The starting design is a 71-residue minibinder modelled against mammalian ependymin-related protein 1-like isoform X3 from Lingula unguis. Every structure and binding outcome here is computed, not measured.

Target sequence: MKLSMDTNLKKVAASGQWYYDQQQGTFQVLQDFKAGVQYQITNGGPCVKSKLTQLWMGCMPKTSKFMGSAVVGLGDDSIKVNNWAIFMNSSSVMGTSYAQVTAKDCVPIGSSLQGSAKGVDMMSVQGTSNVSAGIKDPSVFSLPASCQEAKEADEKDKDSSMDIRLF

Starting design: SKKIKLPPAPFRITILVETDDDDDEEEVQQLKMNIMTILLLAIARGEEKDVDELTRKAEEESGLKISIFIQ

Folding the sequences together gives this model.
């Protein structure tokens, strides 16, 4: 997945490939936290607009617990990181996410989640690589043409949306 | 069967195991955690290229209902 974030516009753009249950395809997601909406295009299909239930958290949620710092790498190629525990207790997931971010500017390095939802136990890991400062192509935050006419989806349709979490 | 090349980072791997009401026993919970951890590591390392086959083998060996989501 390719992920772009603009902290001034409070927008997240994500795109890539997905695999689930012997099926695979592509996705493109735009999250607009100022407007509180998400747009999703799956497999080049119709744009689905939905209410964005995630809050813009900046660095770490207020419910996070600091778990300590570490140095990753050697000598001049090292970076200081902070480790956090994020406690989740919602209708969609109960559990704990352990997130690692850069200490200087809270750039996500990786995370793991152990938790459960209705009838399902889950374990997840997420990593980042090739992180760069700045946005080389700001059009990644532009609304696709098919999304300009999209109506907000019903609650049932939200069950198929991609879960885009930084942590 | 399909072969899936893992995408470049950032990427997310999620292992899902169905839960029965009778699965509160510690030994069953430990089996779930061990299987999920092994599957996560195999996929993250890129050592397994056929996720459908990996899932089928894990279900056969464990008796659990397993799904794998990669993005």
């Amino acid at each position: 997945m390719k992920l772009s974030m603009d902290t001034n516009l409070k927008k997240v753009a994500a795109s890539g490939q997905w695999y689930y249950d012997q099926q695979q395809g592509t996705f493109q997601v735009l999250q607009d936290f100022k407007a509180g909406v998400q747009y999703q295009i799956t497999n080049g299909g119709p744009c689905v607009k939905s209410k964005l239930t995630q809050l813009w958290m900046g660095c770490m949620p207020k419910t996070s617990k600091f778990m300590g710092s570490a140095v990753v790498g050697l000598g001049d190629d090292s970076i200081k990181v902070n480790n956090w525990a994020i406690f989740m207790n919602s209708s969609s997931v109960m559990g704990t996410s352990y997130a690692q971010v850069t200490a200087k500017d809270c750039v996500p390095i990786g995370s793991s989640l152990q938790g459960s939802a209705k009838g399902v136990d889950m374990m997840s890991v997420q990593g980042t690589s090739n992180v760069s400062a700045g946005i080389k192509d700001p059009s990644v935050f532009s609304l696709p043409a098919s999304c300009q006419e999209a109506k907000e989806a019903d609650e049932k349709d939200k069950d198929s949306s991609m879960d885009i979490r930084l942590f | 069967s399909k072969k899936i090349k893992l995408p470049p980072a950032p990427f997310r791997i999620t292992i899902l195991v169905e839960t029965d009401d009778d699965d509160d026993e510690e030994e069953v919970q430990q089996l779930k955690m061990n299987i999920m951890t092994i599957l996560l590591l195999a996929i993250a390392r890129g050592e397994e290229k056929d996720v459908d086959e990996l899932t089928r083998k894990a279900e056969e060996e464990s008796g659990l209902k397993i799904s794998i989501f990669i993005q």

The binder's first strand pairs backbone to backbone with target residues 119 to 127, while its first helix rests against target Met123. Its second strand and second helix meet target Tyr19, with that strand also reaching target Tyr20. The starting design is the initial running best. Below, residues belong to the binder unless marked as the target's.

## Trial 1

What does Val51Met/Asp52Glu do in the second helix?

Prediction: The modelled interface is about as good as before, and the running best stays. Met51 lies against target Tyr19, as valine does. The longer Glu52 still touches target Gln22 but gives up aspartate's packing and hydrogen bond with target Tyr19, suggesting that this bond is dispensable here.

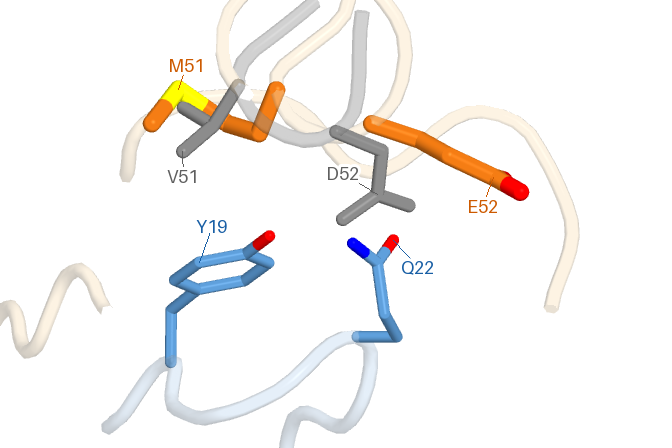
Val51Met/Asp52Glu beside target Tyr19 and Gln22, with old side chains gray, new ones orange and target residues blue. The close-ups each come from a single predicted structure, whose polar contacts are dashed; the discussion ignores those that don't recur across predictions.

## Trial 2

How does Ile15Ala/Gln71Lys, in the first strand and at the C-terminus, fare?

Prediction: It underperforms badly in silico and is dropped. In the running best, Ile15 pairs with the backbone of target Met123, and Gln71 hydrogen-bonds to that of target Asp163. The variant cannot be placed reliably. Alanine's smaller size and weaker strand preference may matter, but so may lysine's charge.

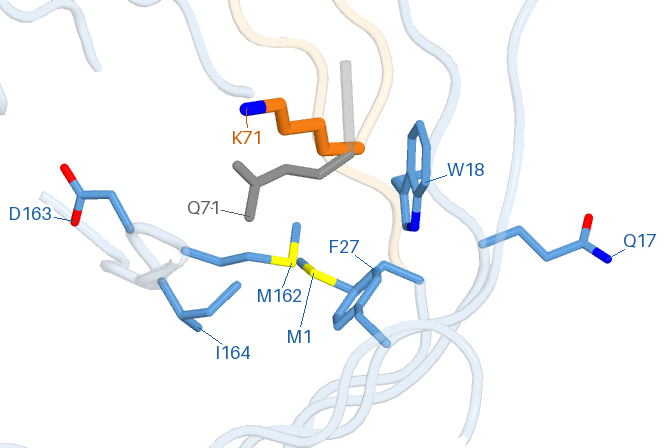
Gln71Lys with target Trp18, Phe27, Met162 and Asp163.

## Trial 3

What follows from Ala9His/Ile15Trp, which enlarges a loop residue and a strand residue?

Prediction: The pair is computed to be strongly unfavorable and is discarded. His9 loses alanine's contact with target Ser129. Trp15 keeps the backbone pairing and adds packing against target Met123 and Val125, but Met33 and Met36 lose contact with target Met123 and Met122, respectively. The bulky ring may crowd the first helix, though neither edit is isolated.

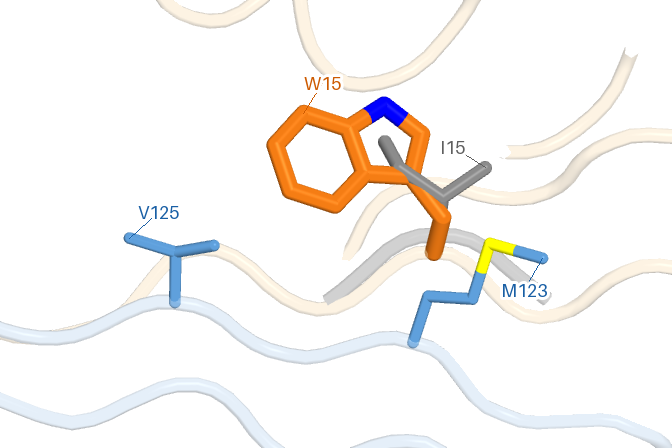
Ile15Trp with target Met123 and Val125.

## Trial 4

What is the effect of Phe11Tyr in the first strand?

Prediction: It is predicted to impair binding severely and is not kept. Phe11 pairs with the backbone of target Gly127, whereas the variant finds no dependable binding position. Tyrosine adds only a hydroxyl, and the contacts do not explain so large an effect.

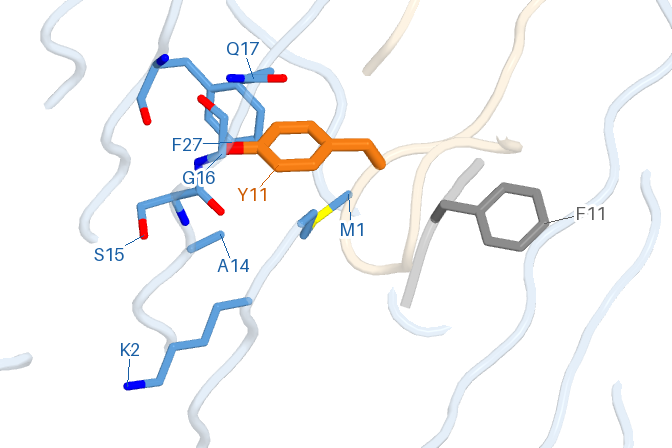
Phe11Tyr laid onto the earlier design's pose, with target Met1, Gln17 and Phe27.

## Trial 5

How does the second strand respond to Ile68Trp?

Prediction: The modelled interface deteriorates, so Ile68 stays. Isoleucine only grazes target Tyr19, Tyr20 and Asp21, and tryptophan only grazes target Tyr20. Some contacts form elsewhere, but Val51 leaves target Tyr19 and Leu40 leaves target Met123. The larger ring may disturb the binder's own packing.

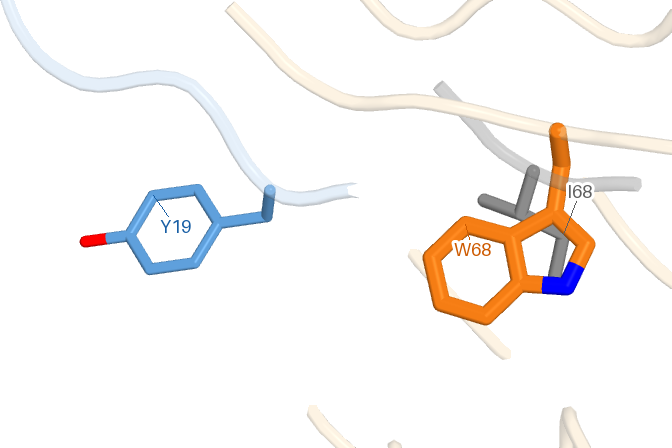
Ile68Trp with target Tyr19.

## Trial 6

What happens with Ile13Gly, midway along the first strand?

Prediction: This edit is predicted to diminish binding sharply and is dropped. Ile13 hydrogen-bonds through its backbone to target Ser124 and Val125, but the glycine variant has no trustworthy placement. Branched isoleucine favors an extended strand, and flexible glycine probably holds that shape poorly.

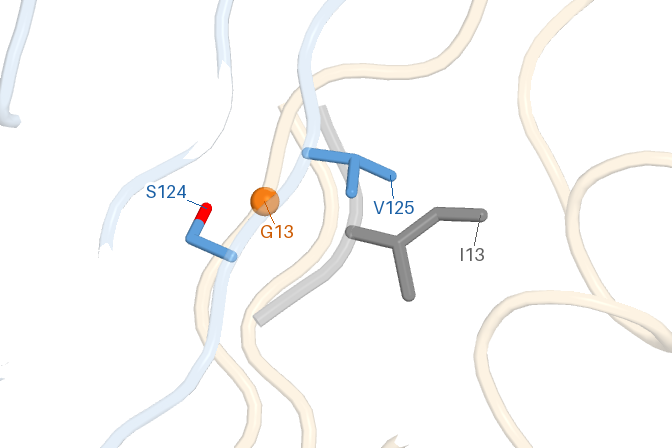
Ile13Gly laid onto the earlier design's pose, with target Ser124 and Val125.

## Trial 7

How does Arg12Gln/Thr55Ile, in the first strand and second helix, compare?

Prediction: It outperforms the starting design in silico and becomes the running best. Gln12 keeps arginine's hydrogen bonds to target Gln126 and the backbone of target Asp163, while losing the salt bridge to the latter and the bond to target Arg165. Residue 55 has no lasting target contact either way. Lys32 gains contacts with target Gln114 and Met123, as other first-helix contacts lapse. Removing a positive charge near target Arg165 could help, as could isoleucine stabilizing the fold, but the two cannot be separated.

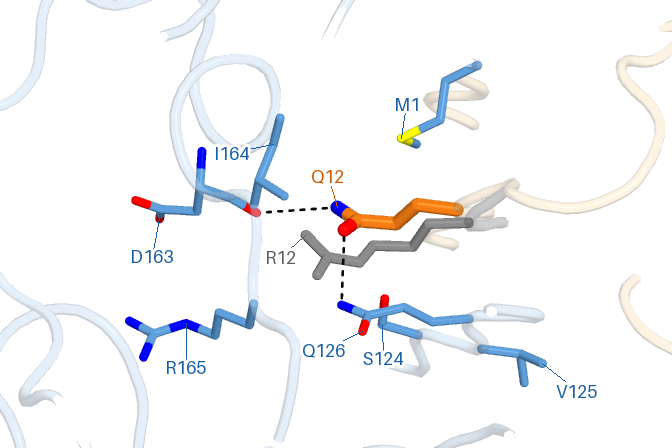
Arg12Gln with target Gln126, Asp163 and Arg165.

## Trial 8

What comes of Pro10Leu/Ile70Met, just before the first strand and within the second?

Prediction: The modelled interface deteriorates greatly, and the pair is set aside. Leu10 keeps proline's contacts with target Met1 and Leu3 and adds target Thr128, while Met70 still pairs with target Tyr19. However, the binder shifts, separating Ile4 from target Tyr19 and Lys32 from target Gln114 and Met123. Both new residues are more flexible, which may loosen the fit.

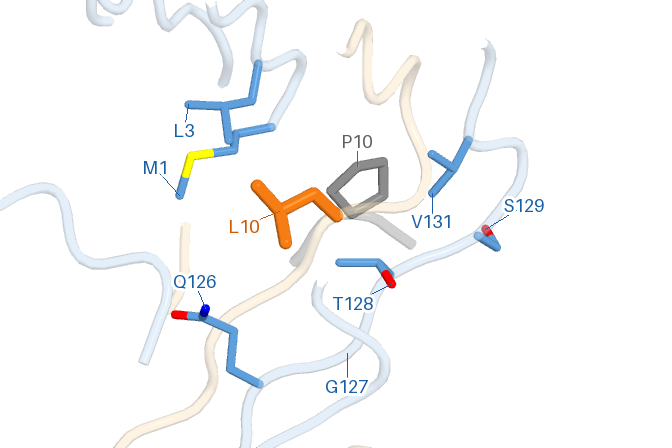
Pro10Leu with target Met1, Leu3 and Thr128.

## Trial 9

How does the first strand take Ile13Thr/Ile15Trp?

Prediction: The combination is computed to be highly unfavorable and is not kept. The isoleucines pair with target Val125 and Met123, but the variant's position is uncertain. Threonine is branched yet polar, and tryptophan is bulky, so either might upset the hydrophobic packing that supports this strand.

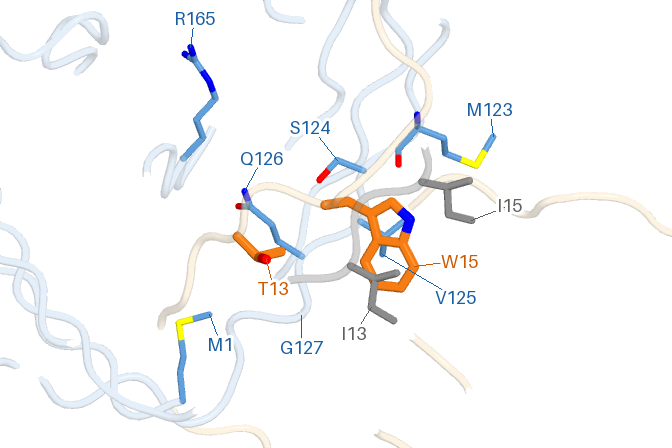
Ile13Thr/Ile15Trp laid onto the earlier design's pose, with target Met123, Ser124 and Val125.

## Trial 10

What does Gln12Phe/Phe69Thr, with an edit in each strand, do?

Prediction: It is predicted to impair binding, and the running best stands. Phe12 rests on target Ser124 and Gln126, but its ring cannot make glutamine's hydrogen bonds. Thr69 makes only glancing contact where phenylalanine packs against target Trp18 and Tyr20. Either loss could account for the result.

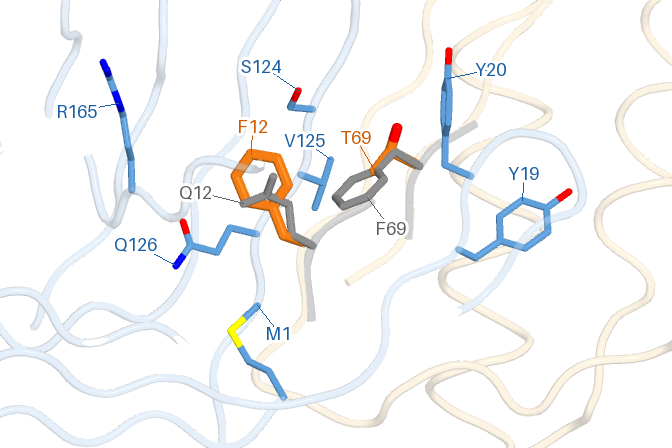
Gln12Phe/Phe69Thr with target Tyr20, Ser124 and Gln126.

## Trial 11

What is the outcome of Thr14Tyr/Phe69Glu, also spanning both strands?

Prediction: The variant underperforms by a wide margin in silico and is discarded. No reliable complex emerges. Thr14 fits against target Met122 and hydrogen-bonds to target Ser124, where tyrosine may be too large. Glutamate would bring a charge to the aromatic patch that Phe69 covers. Either could be responsible.

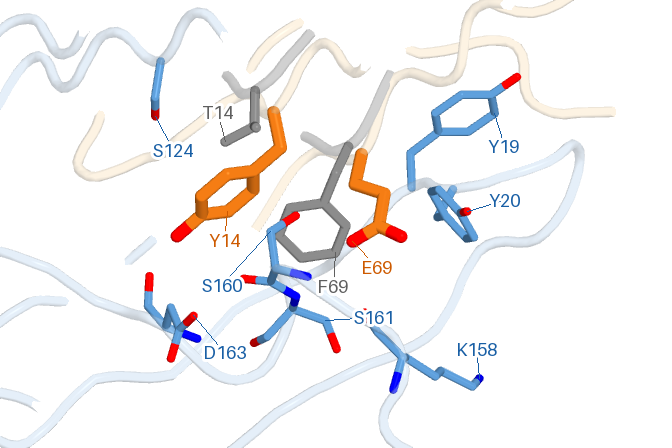
Thr14Tyr/Phe69Glu laid onto the earlier design's pose, with target Tyr20 and Ser124.

## Trial 12

How does Ile4Lys/Gln12Arg, in the N-terminal loop and first strand, fare?

Prediction: The pair is predicted to diminish binding greatly and is dropped. The variant cannot be positioned with confidence. Arg12 is accommodated in the starting design, so suspicion falls on lysine replacing the hydrophobic Ile4 against target Tyr19, though that edit is not tested alone.

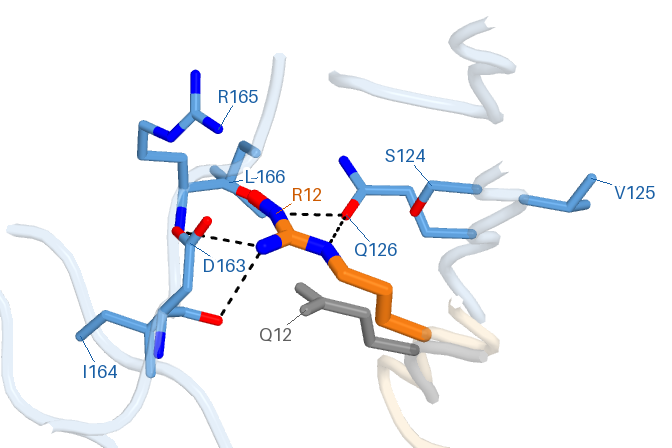
Gln12Arg with target Gln126, Asp163 and Arg165.

## Trial 13

What does Phe11Tyr do with Gln12 and Ile55 in place?

Prediction: It is computed to be very unfavorable, and Phe11 stays. Tyr11 keeps phenylalanine's contacts with target Gly127, touches target Met1, and hydrogen-bonds to target Gln126 and the backbone of target Arg165. Meanwhile, Pro10 loses its backbone bond and packing with target Met1. The new contacts may come at the neighboring loop's expense.

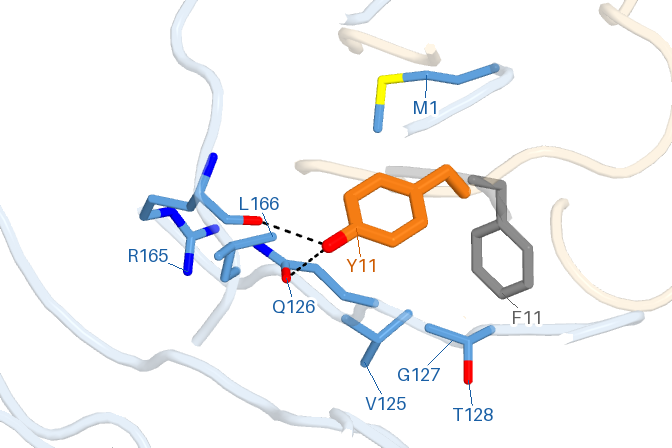
Phe11Tyr with target Met1, Gln126, Gly127 and Arg165.

## Trial 14

What happens when the C-terminus changes too, in Phe11Tyr/Gln71Ile?

Prediction: Predicted binding is essentially unchanged, so neither edit is carried forward. Here Tyr11 simply reproduces phenylalanine's contacts with target Gly127. Ile71 keeps glutamine's packing on target Trp18 and Phe27 and also reaches target Met1. A hydrophobic end residue may offset tyrosine's cost, or tyrosine may just settle differently.

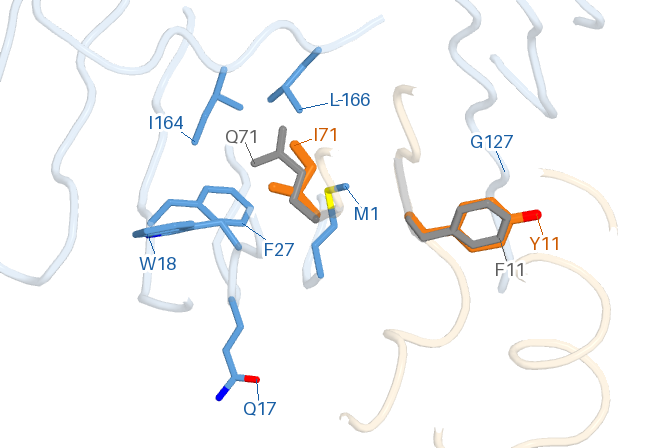
Phe11Tyr/Gln71Ile with target Met1, Trp18, Phe27 and Gly127.

## Trial 15

What is the effect of Phe69Met in the second strand?

Prediction: This edit is predicted to boost binding, and the variant becomes the running best. Met69 keeps phenylalanine's contact with target Tyr20 and trades target Trp18 for target Met162. Gln12 and Gln71 gain hydrogen bonds to the backbones of target Arg165 and Met162, respectively. A flexible hydrophobic chain may let the target's C-terminal segment settle closer than a rigid ring does.

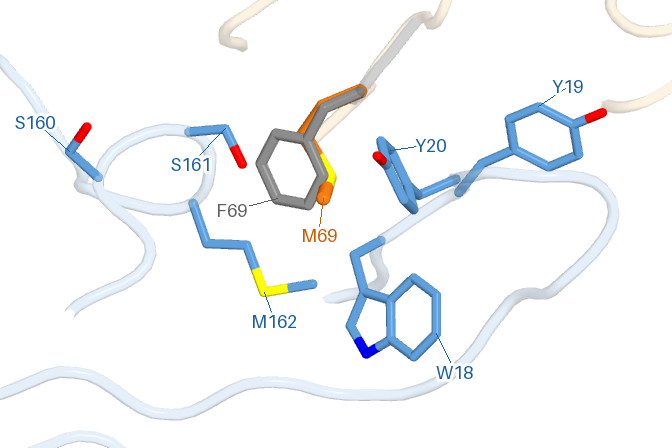
Phe69Met with target Trp18, Tyr20 and Met162.

## Trial 16

How does Phe11Tyr/Leu16Ala, both in the first strand, compare?

Prediction: It performs about the same in silico and is not adopted. Tyr11 retains the contacts with target Gly127. Ala16 gives up leucine's packing on target Val120, Met122 and Ser161, while Gln12 gains a hydrogen bond to target Gln126. The contacts do not explain why tyrosine is tolerated with this partner.

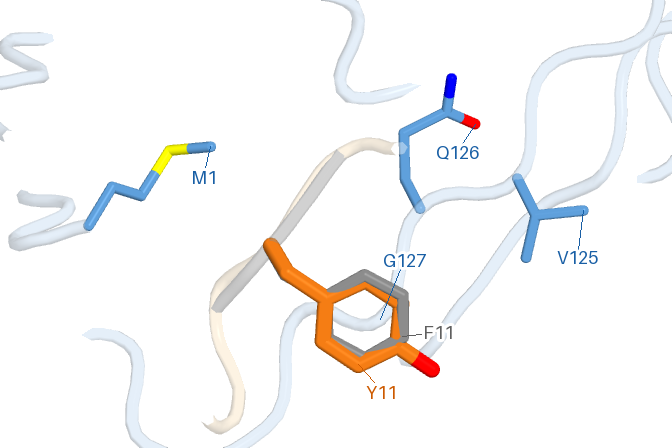
Phe11Tyr with target Met1, Gln126 and Gly127.

## What the predictions favor

The overall best comes from trial 15 and carries Arg12Gln/Thr55Ile/Phe69Met. It has a confidently modelled interface and is predicted to bind far better than the starting design.

Final design: SKKIKLPPAPFQITILVETDDDDDEEEVQQLKMNIMTILLLAIARGEEKDVDELIRKAEEESGLKISIMIQ

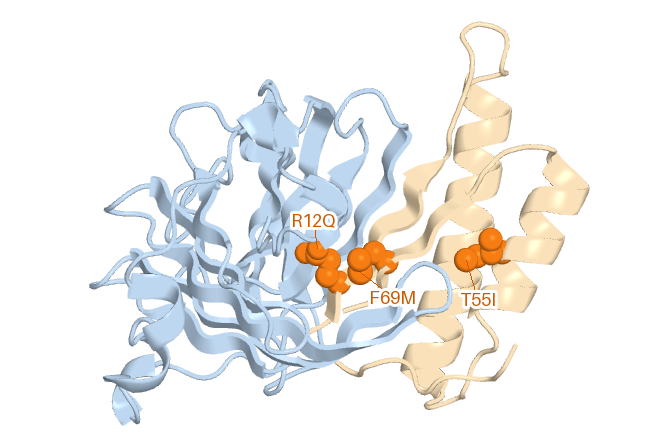
The final complex, with the target pale blue, the binder pale orange and side chains that differ from the start as orange spheres.

The predictions favor a well-supported strand, residues 11 to 17, paired with target Asp121 to Gly127. That means branched, hydrophobic isoleucines at 13 and 15, a compact hydrogen-bonding Thr14, and Phe11 following Pro10. Neutral, polar Gln12 suits the area around target Gln126, Asp163 and Arg165, although it shares its credit with Ile55.

Around target Tyr19 and Tyr20, the preferred side chains are mostly hydrophobic: Ile4, Val51, Ile70 and especially the flexible Met69, the only improvement traced to a single edit. In the first helix, Lys32 forms a salt bridge with target Asp121, while Met33, Met36 and Leu40 cover target Met123 and Val125, though none of these four is varied. Positions 16, 51, 52 and 71 appear more forgiving in the combinations tried.

The clearest things to avoid are glycine at 13, tryptophan at 68 and tyrosine introduced alone at 11. Paired edits also caution against alanine or tryptophan at 15, leucine at 10, aromatics at 12 or 14, lysine at 4, and threonine or glutamate at 69.